# Dressing a two-helix minibinder for the BLUF domain surface

The binder covers a patch built from three kinds of target surface: strand residues that are partly greasy and partly polar, a short polar loop carrying an aspartate, and a helix that offers small, greasy and amide side chains. The target is a BLUF domain-containing protein from Flavobacteriaceae; BLUF domains are flavin-binding blue-light sensors.

Structures and outcomes alike are computed, by scoring interfaces that a model generated, and nothing here has been measured.

Target sequence: MRYAICYVSTASYFIEPSEVVEILDHTEVRNNEFGVKGLLVYSDGNFFEVLEGEEQMIRELFETIKNDPIHNNIIPIFEKYVVKELFKDASDENGFISQNTQFQKIRIENFKECIKDLDSGTRNVVNSILAQFGKNSPVGKDESPGTKSEDPGHSFLY

Starting minibinder, 66 residues: EEEEEEEEEEEEFQRLLKELKELKEELNKANGKDSRYLRLKYNMARMKVIYYLVKRARREEEEEEQ

This is the structural model for those sequences.
Amino acid sequence: MRYAICYVSTASYFIEPSEVVEILDHTEVRNNEFGVKGLLVYSDGNFFEVLEGEEQMIRELFETIKNDPIHNNIIPIFEKYVVKELFKDASDENGFISQNTQFQKIRIENFKECIKDLDSGTRNVVNSILAQFGKNSPVGKDESPGTKSEDPGHSFLY
Amino acid sequence: EEEEEEEEEEEEFQRLLKELKELKEELNKANGKDSRYLRLKYNMARMKVIYYLVKRARREEEEEEQ
Repeated sequence: MRYAICYVSTASYFIEPSEVVEILDHTEVRNNEFGVKGLLVYSDGNFFEVLEGEEQMIRELFETIKNDPIHNNIIPIFEKYVVKELFKDASDENGFISQNTQFQKIRIENFKECIKDLDSGTRNVVNSILAQFGKNSPVGKDESPGTKSEDPGHSFLY
Repeated sequence: EEEEEEEEEEEEFQRLLKELKELKEELNKANGKDSRYLRLKYNMARMKVIYYLVKRARREEEEEEQ
């Protein structure tokens, strides 16, 4: 039986676009190594993440996330046993992380399909939250694509 | 009395939604100029909305289980 945790958090500081890419890439590698599937989205200083896998692994990973100083103010959305896998394919399209705002939109829409077998209450709250992340990504408007890294020396785990 | 509390919560939620919309519009108009403070305010408003959505969903789930 698989277990899934979904949460939203606030990034503890302003994360430069290049650092966001690094965080997303490291998360993808970590989760693939541990057999964890899911989705990680960053938008306007918030993370949205779903983790699915073996129960003990997912619970331990969430404890690590809660203790990671990059996450402030974590709001759990759901913590559930899932009878049917949410993320059925092992392809990169259903794994973690898109660096590109357009790919984030695609992954969000794919995720909405993945959760349609969950109870309606859970689907409704998740879809309402995702509406806050998806439509007008500020990456293309509010943040310059400039690649200046000022202080890379204090990267946090994950 | 519970109905009055729900109406007060809905009014507060609608105020938060209006605040969030206004902050998003301000952030979009800033278009990269001195936007870090607006991003913080927007982020806080978004988390308040998310918190209320989760709180409402959990309350509804508990009522259905009874």

The binder is two helices joined by a loop, and helix 2 does most of the touching. Each variant is compared with the incumbent, the best design so far, which at first is the starting design. Changes are always in the binder.

## Helix 2 over the strands and the Asp44 loop

First up is R39E + I50Q. Arg39 forms a salt bridge with the target's Asp44, while Ile50 packs against the target's Val8 and Ile129. Where R39E + I50Q is made, this binder's predicted affinity slips. The model finds no placement it trusts, so there are no new contacts to read. A likely reason is chemical mismatch: a negative charge facing an aspartate, and a polar amide among greasy side chains. The pair doesn't say which matters more. The incumbent stays.

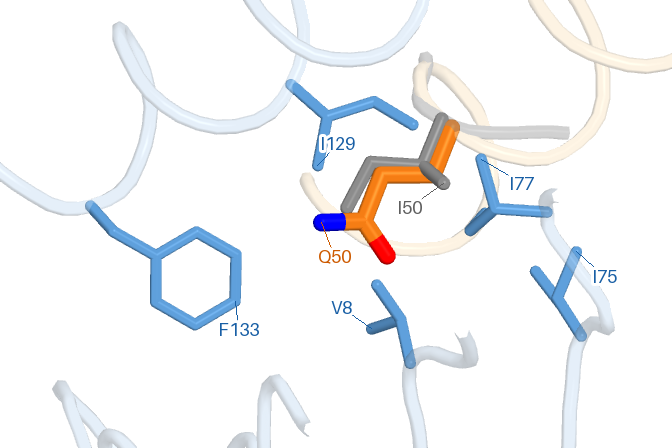
Close-up of I50Q laid onto the earlier design's pose, with the old side chain gray, the new one orange, and the target's Val8, Ile75, Ile77, Ile129 and Phe133 blue. Here and below, any dashes link polar atoms that lie close in one sampled model; only those that persist from model to model count as bonds in the text.

Next, R36K + M47R + Y51F + R58K. Met47 lies against the target's Val8, Ser9, Asn46 and Ile75. Arg58 hydrogen-bonds to the backbone of the target's Pro76, Tyr51 only grazes the target's Ile75, and Arg36 has no steady contact. R36K + M47R + Y51F + R58K makes predicted binding much weaker. The new pose is too uncertain to interpret. The sharpest chemical shift is at 47, where a charge replaces a greasy side chain, but four changes came together and none can be singled out. The incumbent stays.

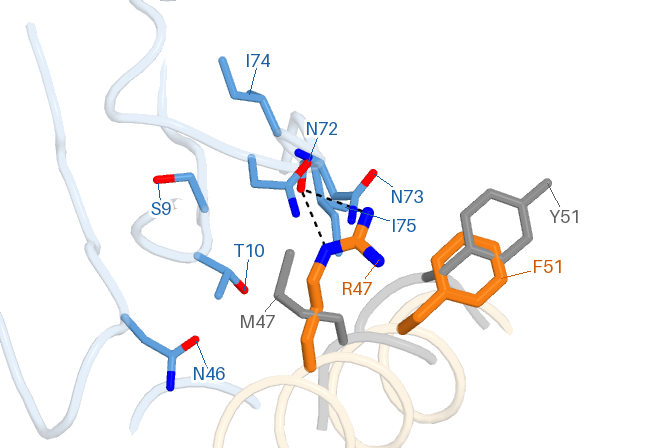
Close-up of M47R and Y51F beside the target's Ser9, Thr10, Asn46, Asn72, Asn73, Ile74 and Ile75.

R39P + Y51L returns to the Asp44 salt bridge made by Arg39 and to Tyr51's light touch on the target's Ile75. This variant is predicted to associate much less readily than the incumbent, and its pose is unreliable too. Proline tends to disrupt helices, and here it also removes a positive charge, so position 39 is a reasonable suspect, though not an isolated one. The incumbent stays.

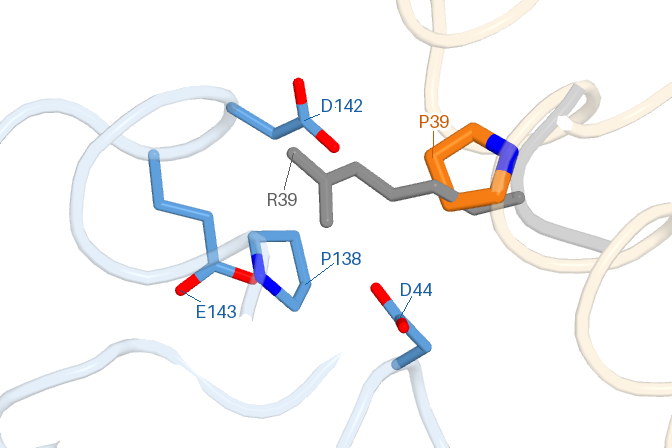
Close-up of R39P laid onto the earlier design's pose, with the target's Asp44, Pro138, Asp142 and Glu143.

K24R + N28E + N43Q + R58A touches both helices. Lys24, on helix 1, forms a salt bridge with the target's Asp44; Asn28 grazes the target's Asp142; Asn43 hydrogen-bonds to the target's Asn46; Arg58 holds the backbone of Pro76. Where K24R + N28E + N43Q + R58A is made, this binder's predicted affinity is roughly preserved. Arg24 now rests against the target's Lys135 and Asn136, and Gln43 against its Thr10 and Gly45, while Glu28 and Ala58 reach nothing steadily. The binder's Arg46 gives up its salt bridge with Asp44 but packs against the target's Ser43 and Asn46. Gains and losses probably offset each other. The incumbent stays.

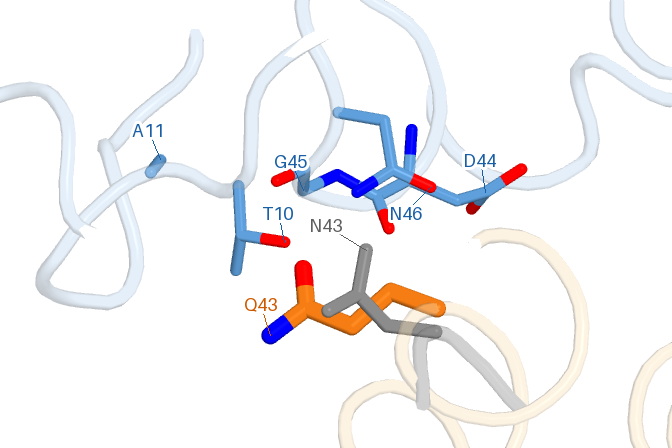
Close-up of N43Q with the target's Thr10, Ala11, Asp44, Gly45 and Asn46.

Y42F + R46Q changes two neighbors of the aspartate. Tyr42 packs against the target's Asp44. Arg46 is the busiest residue in the interface: it forms a salt bridge with Asp44, hydrogen-bonds to the target's Ser43 and Asn46 and to the backbone of Ser43 and Gln132, and packs against Gln132. Y42F + R46Q makes predicted binding weaker. No trustworthy pose comes back. Glutamine has no charge to offer Asp44, which may be the cost, but this pair alone can't settle it. The incumbent stays.

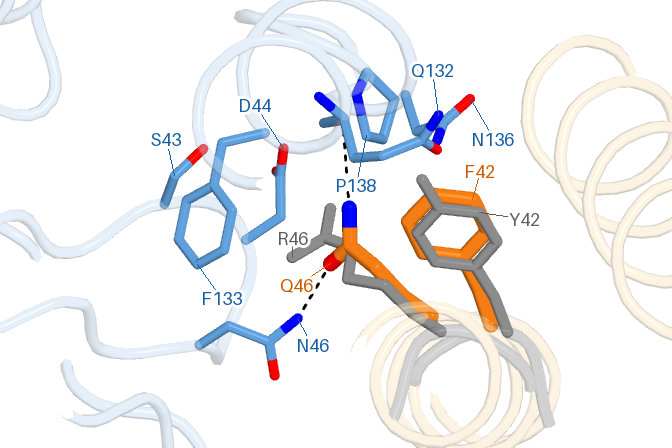
Close-up of R46Q and Y42F with the target's Ser43, Asp44, Asn46, Gln132, Phe133, Asn136 and Pro138.

## Helix 1 and the connecting loop

L27M is a single change on helix 1, where Leu27 just grazes the target's Asp142. The L27M variant is predicted to associate about as readily as the incumbent. Met27 makes no steady contact. Swapping one greasy side chain for another where little is touched probably leaves little to gain or lose. The incumbent stays.

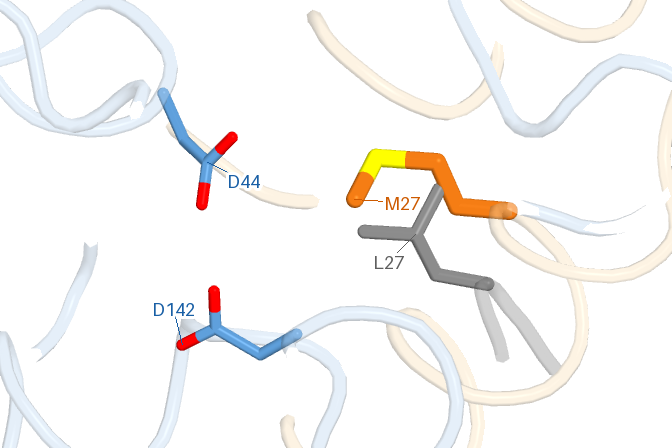
Close-up of L27M with the target's Asp44 and Asp142.

E6A sits early in helix 1, where Glu6 has no steady contact with the target. Where E6A is made, this binder's predicted affinity is more or less preserved. Ala6 touches nothing either, which probably explains the result. Lys24 now packs against the target's Asn136, a shift the change at 6 doesn't obviously account for. The incumbent stays.

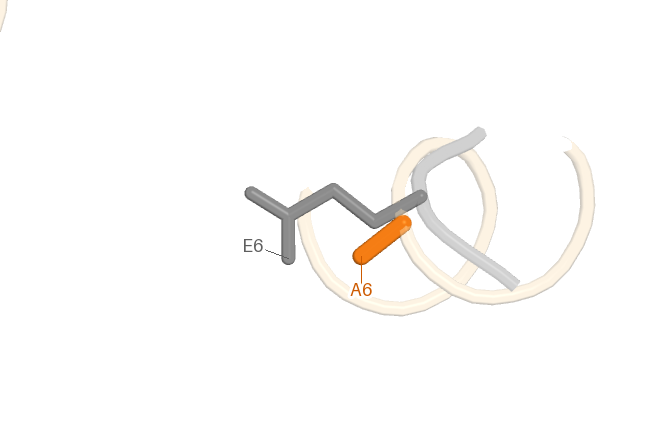
Close-up of E6A, with the old binder laid onto the new pose and no target residue close enough to be drawn.

L20Y + L27K + I50V + Y51V spans both helices. Leu20 grazes the target's Gln132, Leu27 its Asp142 and Tyr51 its Ile75, while Ile50 is properly packed against Val8 and Ile129. L20Y + L27K + I50V + Y51V makes predicted binding weaker. The pose is again unclear. Valine is smaller than isoleucine and may fill the space at 50 less well, but any of the four could be responsible. The incumbent stays.

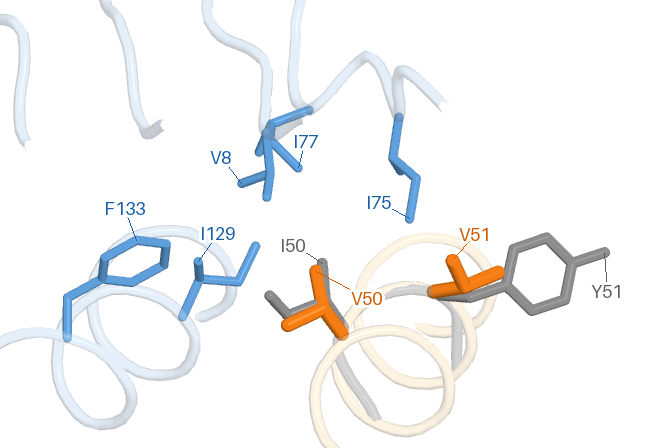
Close-up of I50V and Y51V laid onto the earlier design's pose, with the target's Val8, Ile75, Ile77, Ile129 and Phe133.

N31V + R39K + R46M + A57K starts in the connecting loop, where Asn31 grazes the target's Asp142. Arg39 and Arg46 are the two arginines paired with Asp44, and Ala57 packs against the target's Val125. This variant is predicted to associate less readily than the incumbent, with no dependable pose. Methionine can't replace Arg46's charge or its hydrogen bonds, a plausible cost, though the other three changes cloud the picture. The incumbent stays.

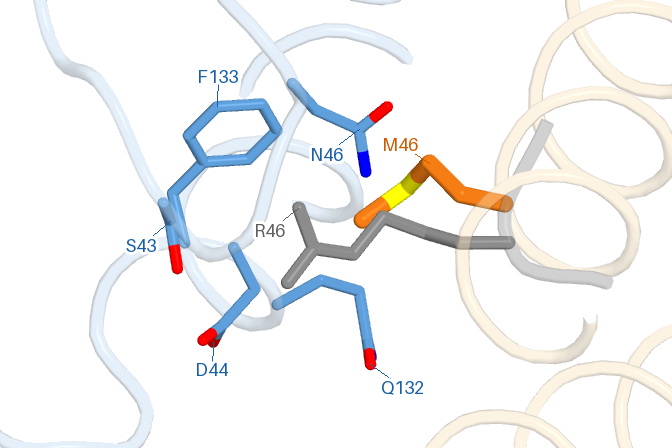
Close-up of R46M with the target's Ser43, Asp44, Asn46, Gln132 and Phe133.

## The far half of helix 2

R36G + N43L + R58Y + E61Y removes Asn43's hydrogen bond to the target's Asn46 and Arg58's to the backbone of Pro76. Glu61 grazes the target's Lys80, and Arg36 has no steady contact. Where R36G + N43L + R58Y + E61Y is made, this binder's predicted affinity slips a long way. No new contacts can be read. Glycine tends to loosen helices, so R36G may contribute, but nothing isolates it. The incumbent stays.

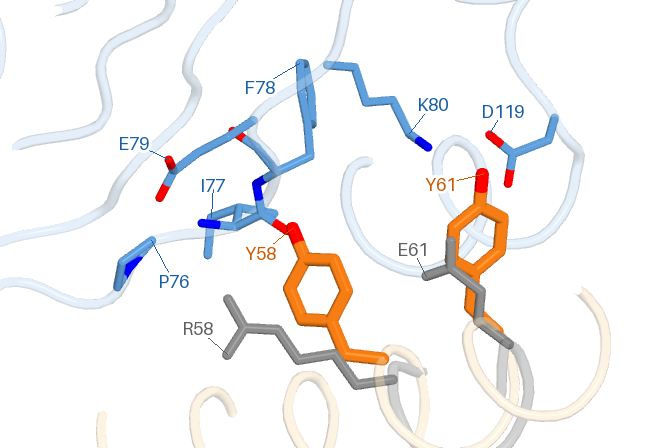
Close-up of R58Y and E61Y laid onto the earlier design's pose, with the target's Pro76, Ile77, Phe78, Glu79, Lys80 and Asp119.

M47H + E61Q goes back to Met47, set against the target's Val8, Ser9, Asn46 and Ile75, and to Glu61, close to the target's Lys80. M47H + E61Q makes predicted binding much weaker. The pose can't be trusted. Histidine is more polar than methionine and probably suits Val8 and Ile75 less well, although the loss of Glu61's charge is mixed in. The incumbent stays.

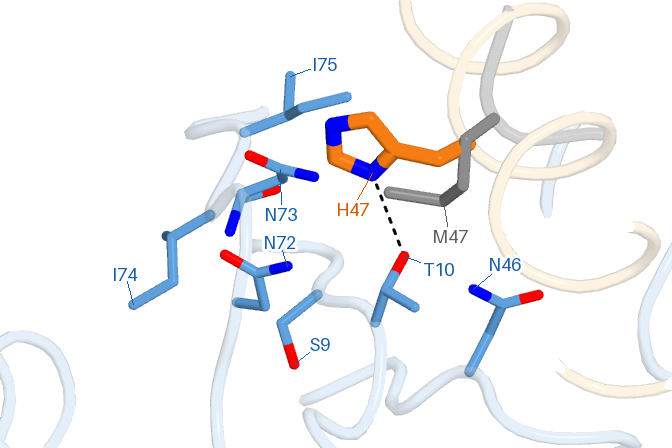
Close-up of M47H with the target's Ser9, Thr10, Asn46, Asn72, Asn73, Ile74 and Ile75.

N28S + L53I + V54I + A57V mostly trades one greasy side chain for another. Leu53 packs against the target's Ser128 and Ala57 against its Val125. Val54 lightly brushes Ile75, Pro76, Ile77, Val125 and Ile129, and Asn28 grazes Asp142. This variant is predicted to associate much less readily than the incumbent, without a clear pose. V54I and A57V both add bulk where the helix meets the target, so crowding is possible but not isolated. The incumbent stays.

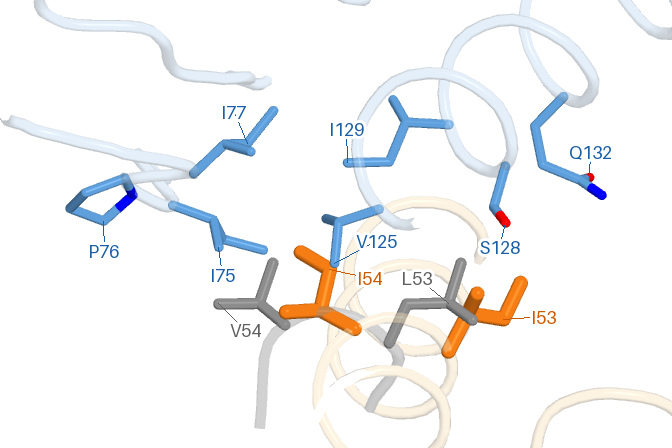
Close-up of V54I and L53I with the target's Ile75, Pro76, Ile77, Val125, Ser128, Ile129 and Gln132.

L53Y + V54D hits the same stretch: Leu53 against the target's Ser128, and Val54 brushing that mostly greasy cluster. Where L53Y + V54D is made, this binder's predicted affinity slips a long way, and the pose is unresolved. A charged aspartate among isoleucines and valines is a likely problem, but L53Y came with it. The incumbent stays.

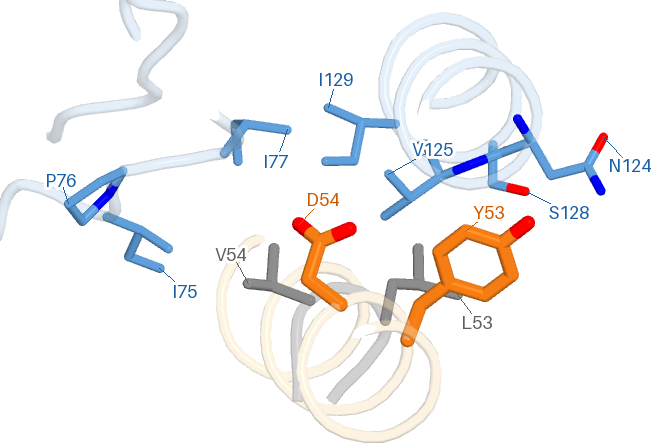
Close-up of V54D and L53Y laid onto the earlier design's pose, with the target's Ile75, Pro76, Ile77, Asn124, Val125, Ser128 and Ile129.

## Around Asp44 and Phe14

Y42F now comes alone. Tyr42 packs against the target's Asp44, with no hydrogen bond listed. Y42F makes predicted binding stronger. Phe42 keeps the Asp44 contact, and its neighbors gain some: Asn43 on the target's Gly45, Arg46 on its Asn46 and Met47 on its Asn73. The hydroxyl was probably doing little useful work. This also suggests that R46Q was the costly half of the earlier pair. Y42F is carried forward as the new incumbent.

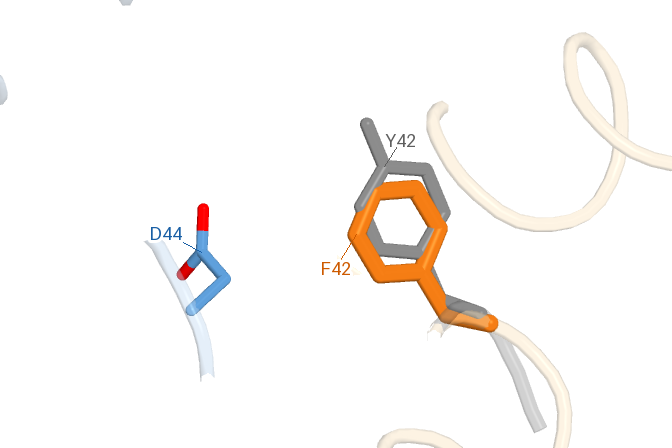
Close-up of Y42F, with the old binder laid onto the new pose and the target's Asp44.

K24R + S35Y + N43S + L53I builds on that. In this incumbent, Lys24 only grazes the target's Ser137, and Ser35 has no steady contact. Asn43 packs against Thr10 and Gly45 and hydrogen-bonds to Asn46 and to the backbone of Asp44. Leu53 packs against Ser128. This variant is predicted to associate more readily than the incumbent. Arg24 gains a salt bridge with Asp44 and packs against Asn136; Tyr35 lands on the target's Phe14; Ile53 reaches Val125 as well as Ser128. Ser43 keeps Gly45 and hydrogen-bonds to Asn46 through its own backbone. Elsewhere, Arg39 hydrogen-bonds to the target's Tyr42, and Met47 packs against Asn46. The new charge pair and aromatic contact are likely helpers, but the four changes share the credit. All four are carried forward.

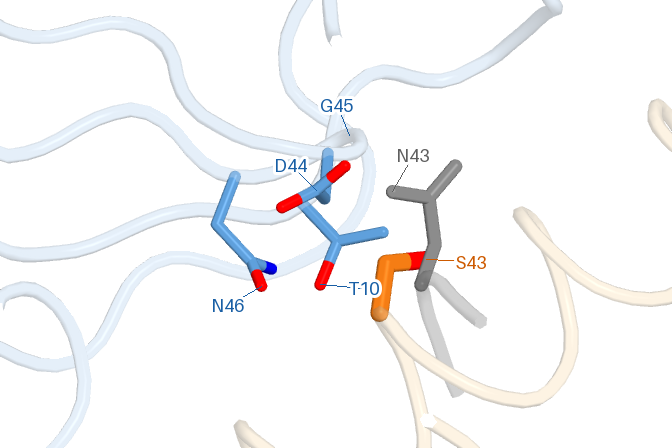
Close-up of N43S with the target's Thr10, Asp44, Gly45 and Asn46.

M47L tests Met47 by itself, now against the target's Val8, Ser9, Asn46, Asn73 and Ile75. Where M47L is made, this binder's predicted affinity is about the same. Leu47 keeps all of those contacts except Asn46. Ser43's backbone gains a hydrogen bond to the target's Thr10, and Tyr51 packs against Ile75. Both side chains are greasy and similar in size, which probably explains the tie. The incumbent stays.

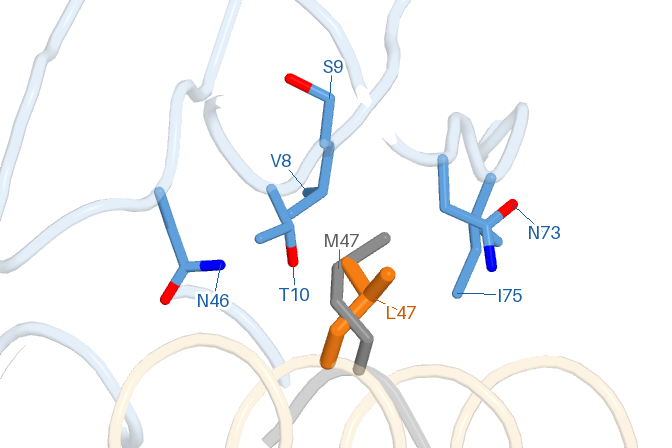
Close-up of M47L with the target's Val8, Ser9, Thr10, Asn46, Asn73 and Ile75.

R24T + F42N alters two residues that meet Asp44: Arg24 through a salt bridge, along with packing on the target's Asn136, and Phe42 through packing. R24T + F42N makes predicted binding much weaker. Thr24 only just reaches Asn136, Asn42 only just reaches Asp44, and Arg46 loses its packing on the target's Asn46 and Phe133. The smaller, uncharged side chains probably can't hold this loop, though the two losses can't be separated. The incumbent stays.

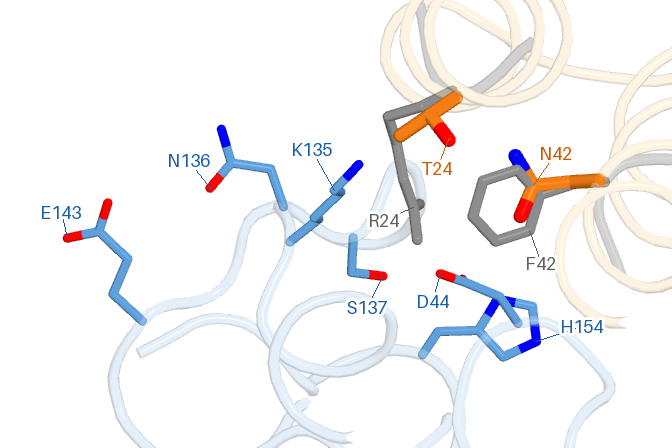
Close-up of R24T and F42N with the target's Asp44, Lys135, Asn136, Ser137, Glu143 and His154.

L27Y revisits helix 1, where Leu27 now grazes the target's Asp44. The L27Y variant is predicted to associate about as readily as the incumbent. Tyr27 hydrogen-bonds to Asp44 and packs against it, but Arg24 loses its salt bridge there and instead hydrogen-bonds to the backbone of Lys135. One Asp44 contact probably pays for the other. The incumbent stays.

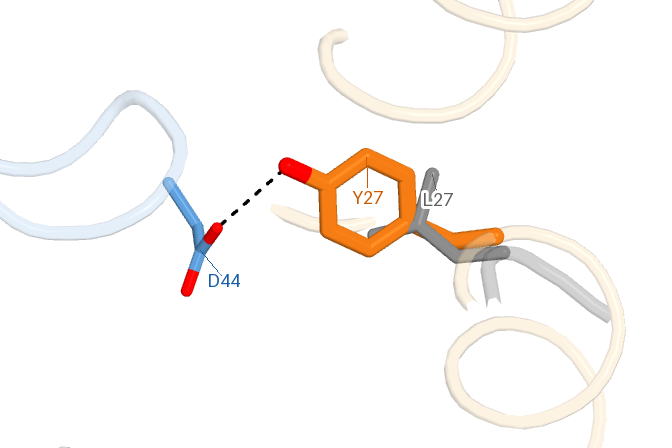
Close-up of L27Y with the target's Asp44.

E1S + R39H pairs the first residue of the chain, which has no steady contact, with Arg39, which packs against the target's Phe14, Asp44 and Gly45 and hydrogen-bonds to its Tyr42. Where E1S + R39H is made, this binder's predicted affinity climbs. Ser1 still touches nothing, and His39 keeps only Phe14 and Asp44. The list of contacts gets shorter, so it doesn't explain the gain; histidine's aromatic ring may simply suit Phe14. Both changes are carried forward.

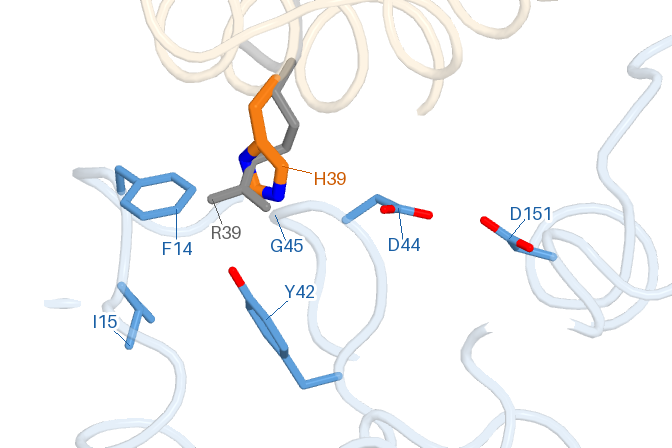
Close-up of R39H with the target's Phe14, Ile15, Tyr42, Asp44, Gly45 and Asp151.

That design is the overall best, and it is predicted to bind far better than the start. It carries E1S + K24R + S35Y + R39H + Y42F + N43S + L53I.

Final sequence: SEEEEEEEEEEEFQRLLKELKELREELNKANGKDYRYLHLKFSMARMKVIYYIVKRARREEEEEEQ

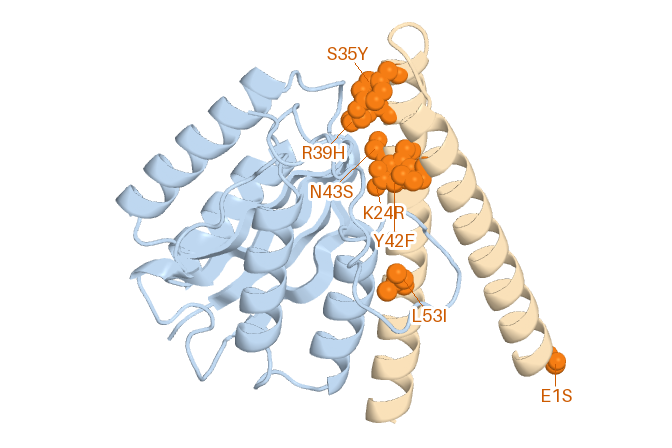
The whole final complex, target pale blue and binder pale orange, with the side chains that differ from the start shown as orange spheres.

## What this target wants from a binder

Around the target's Asp44, the predictions favor positive charge and an aromatic neighbor. Arg46 and Arg24 serve the loop and the residues beside it, and Phe42 packs against the aspartate. Y42F is the one gain seen in isolation. Replacing Arg46 always went with a loss, and comparing the two Y42F variants points to R46Q as costly. Position 24 accepts lysine or arginine; threonine appeared only in a losing pair.

Near the target's Phe14, aromatic side chains look welcome: Tyr35 and His39 both pack there, though each arrived in company. At 39, glutamate, proline and lysine all came in losing variants, so positive charge alone doesn't guarantee success.

Along the strands and the target helix, the predictions favor greasy side chains that fit. Position 47 takes methionine or leucine equally well, while arginine and histidine there went with large losses. Ile50 is best left alone on this evidence, since glutamine and valine both came in weaker combinations. Val54 and Ala57 also look worth keeping, with charge or added bulk the thing to avoid, although no variant isolates either. Position 53 accepts isoleucine in the best design, despite its part in an earlier loss.

Small polar residues suit position 43, where serine sits in the best design and glutamine was tolerated. Arg58's hydrogen bond to Pro76 seems less critical, since a variant with alanine there held level. Positions 6 and 27 have room to vary: alanine at 6, and methionine or tyrosine at 27, changed little.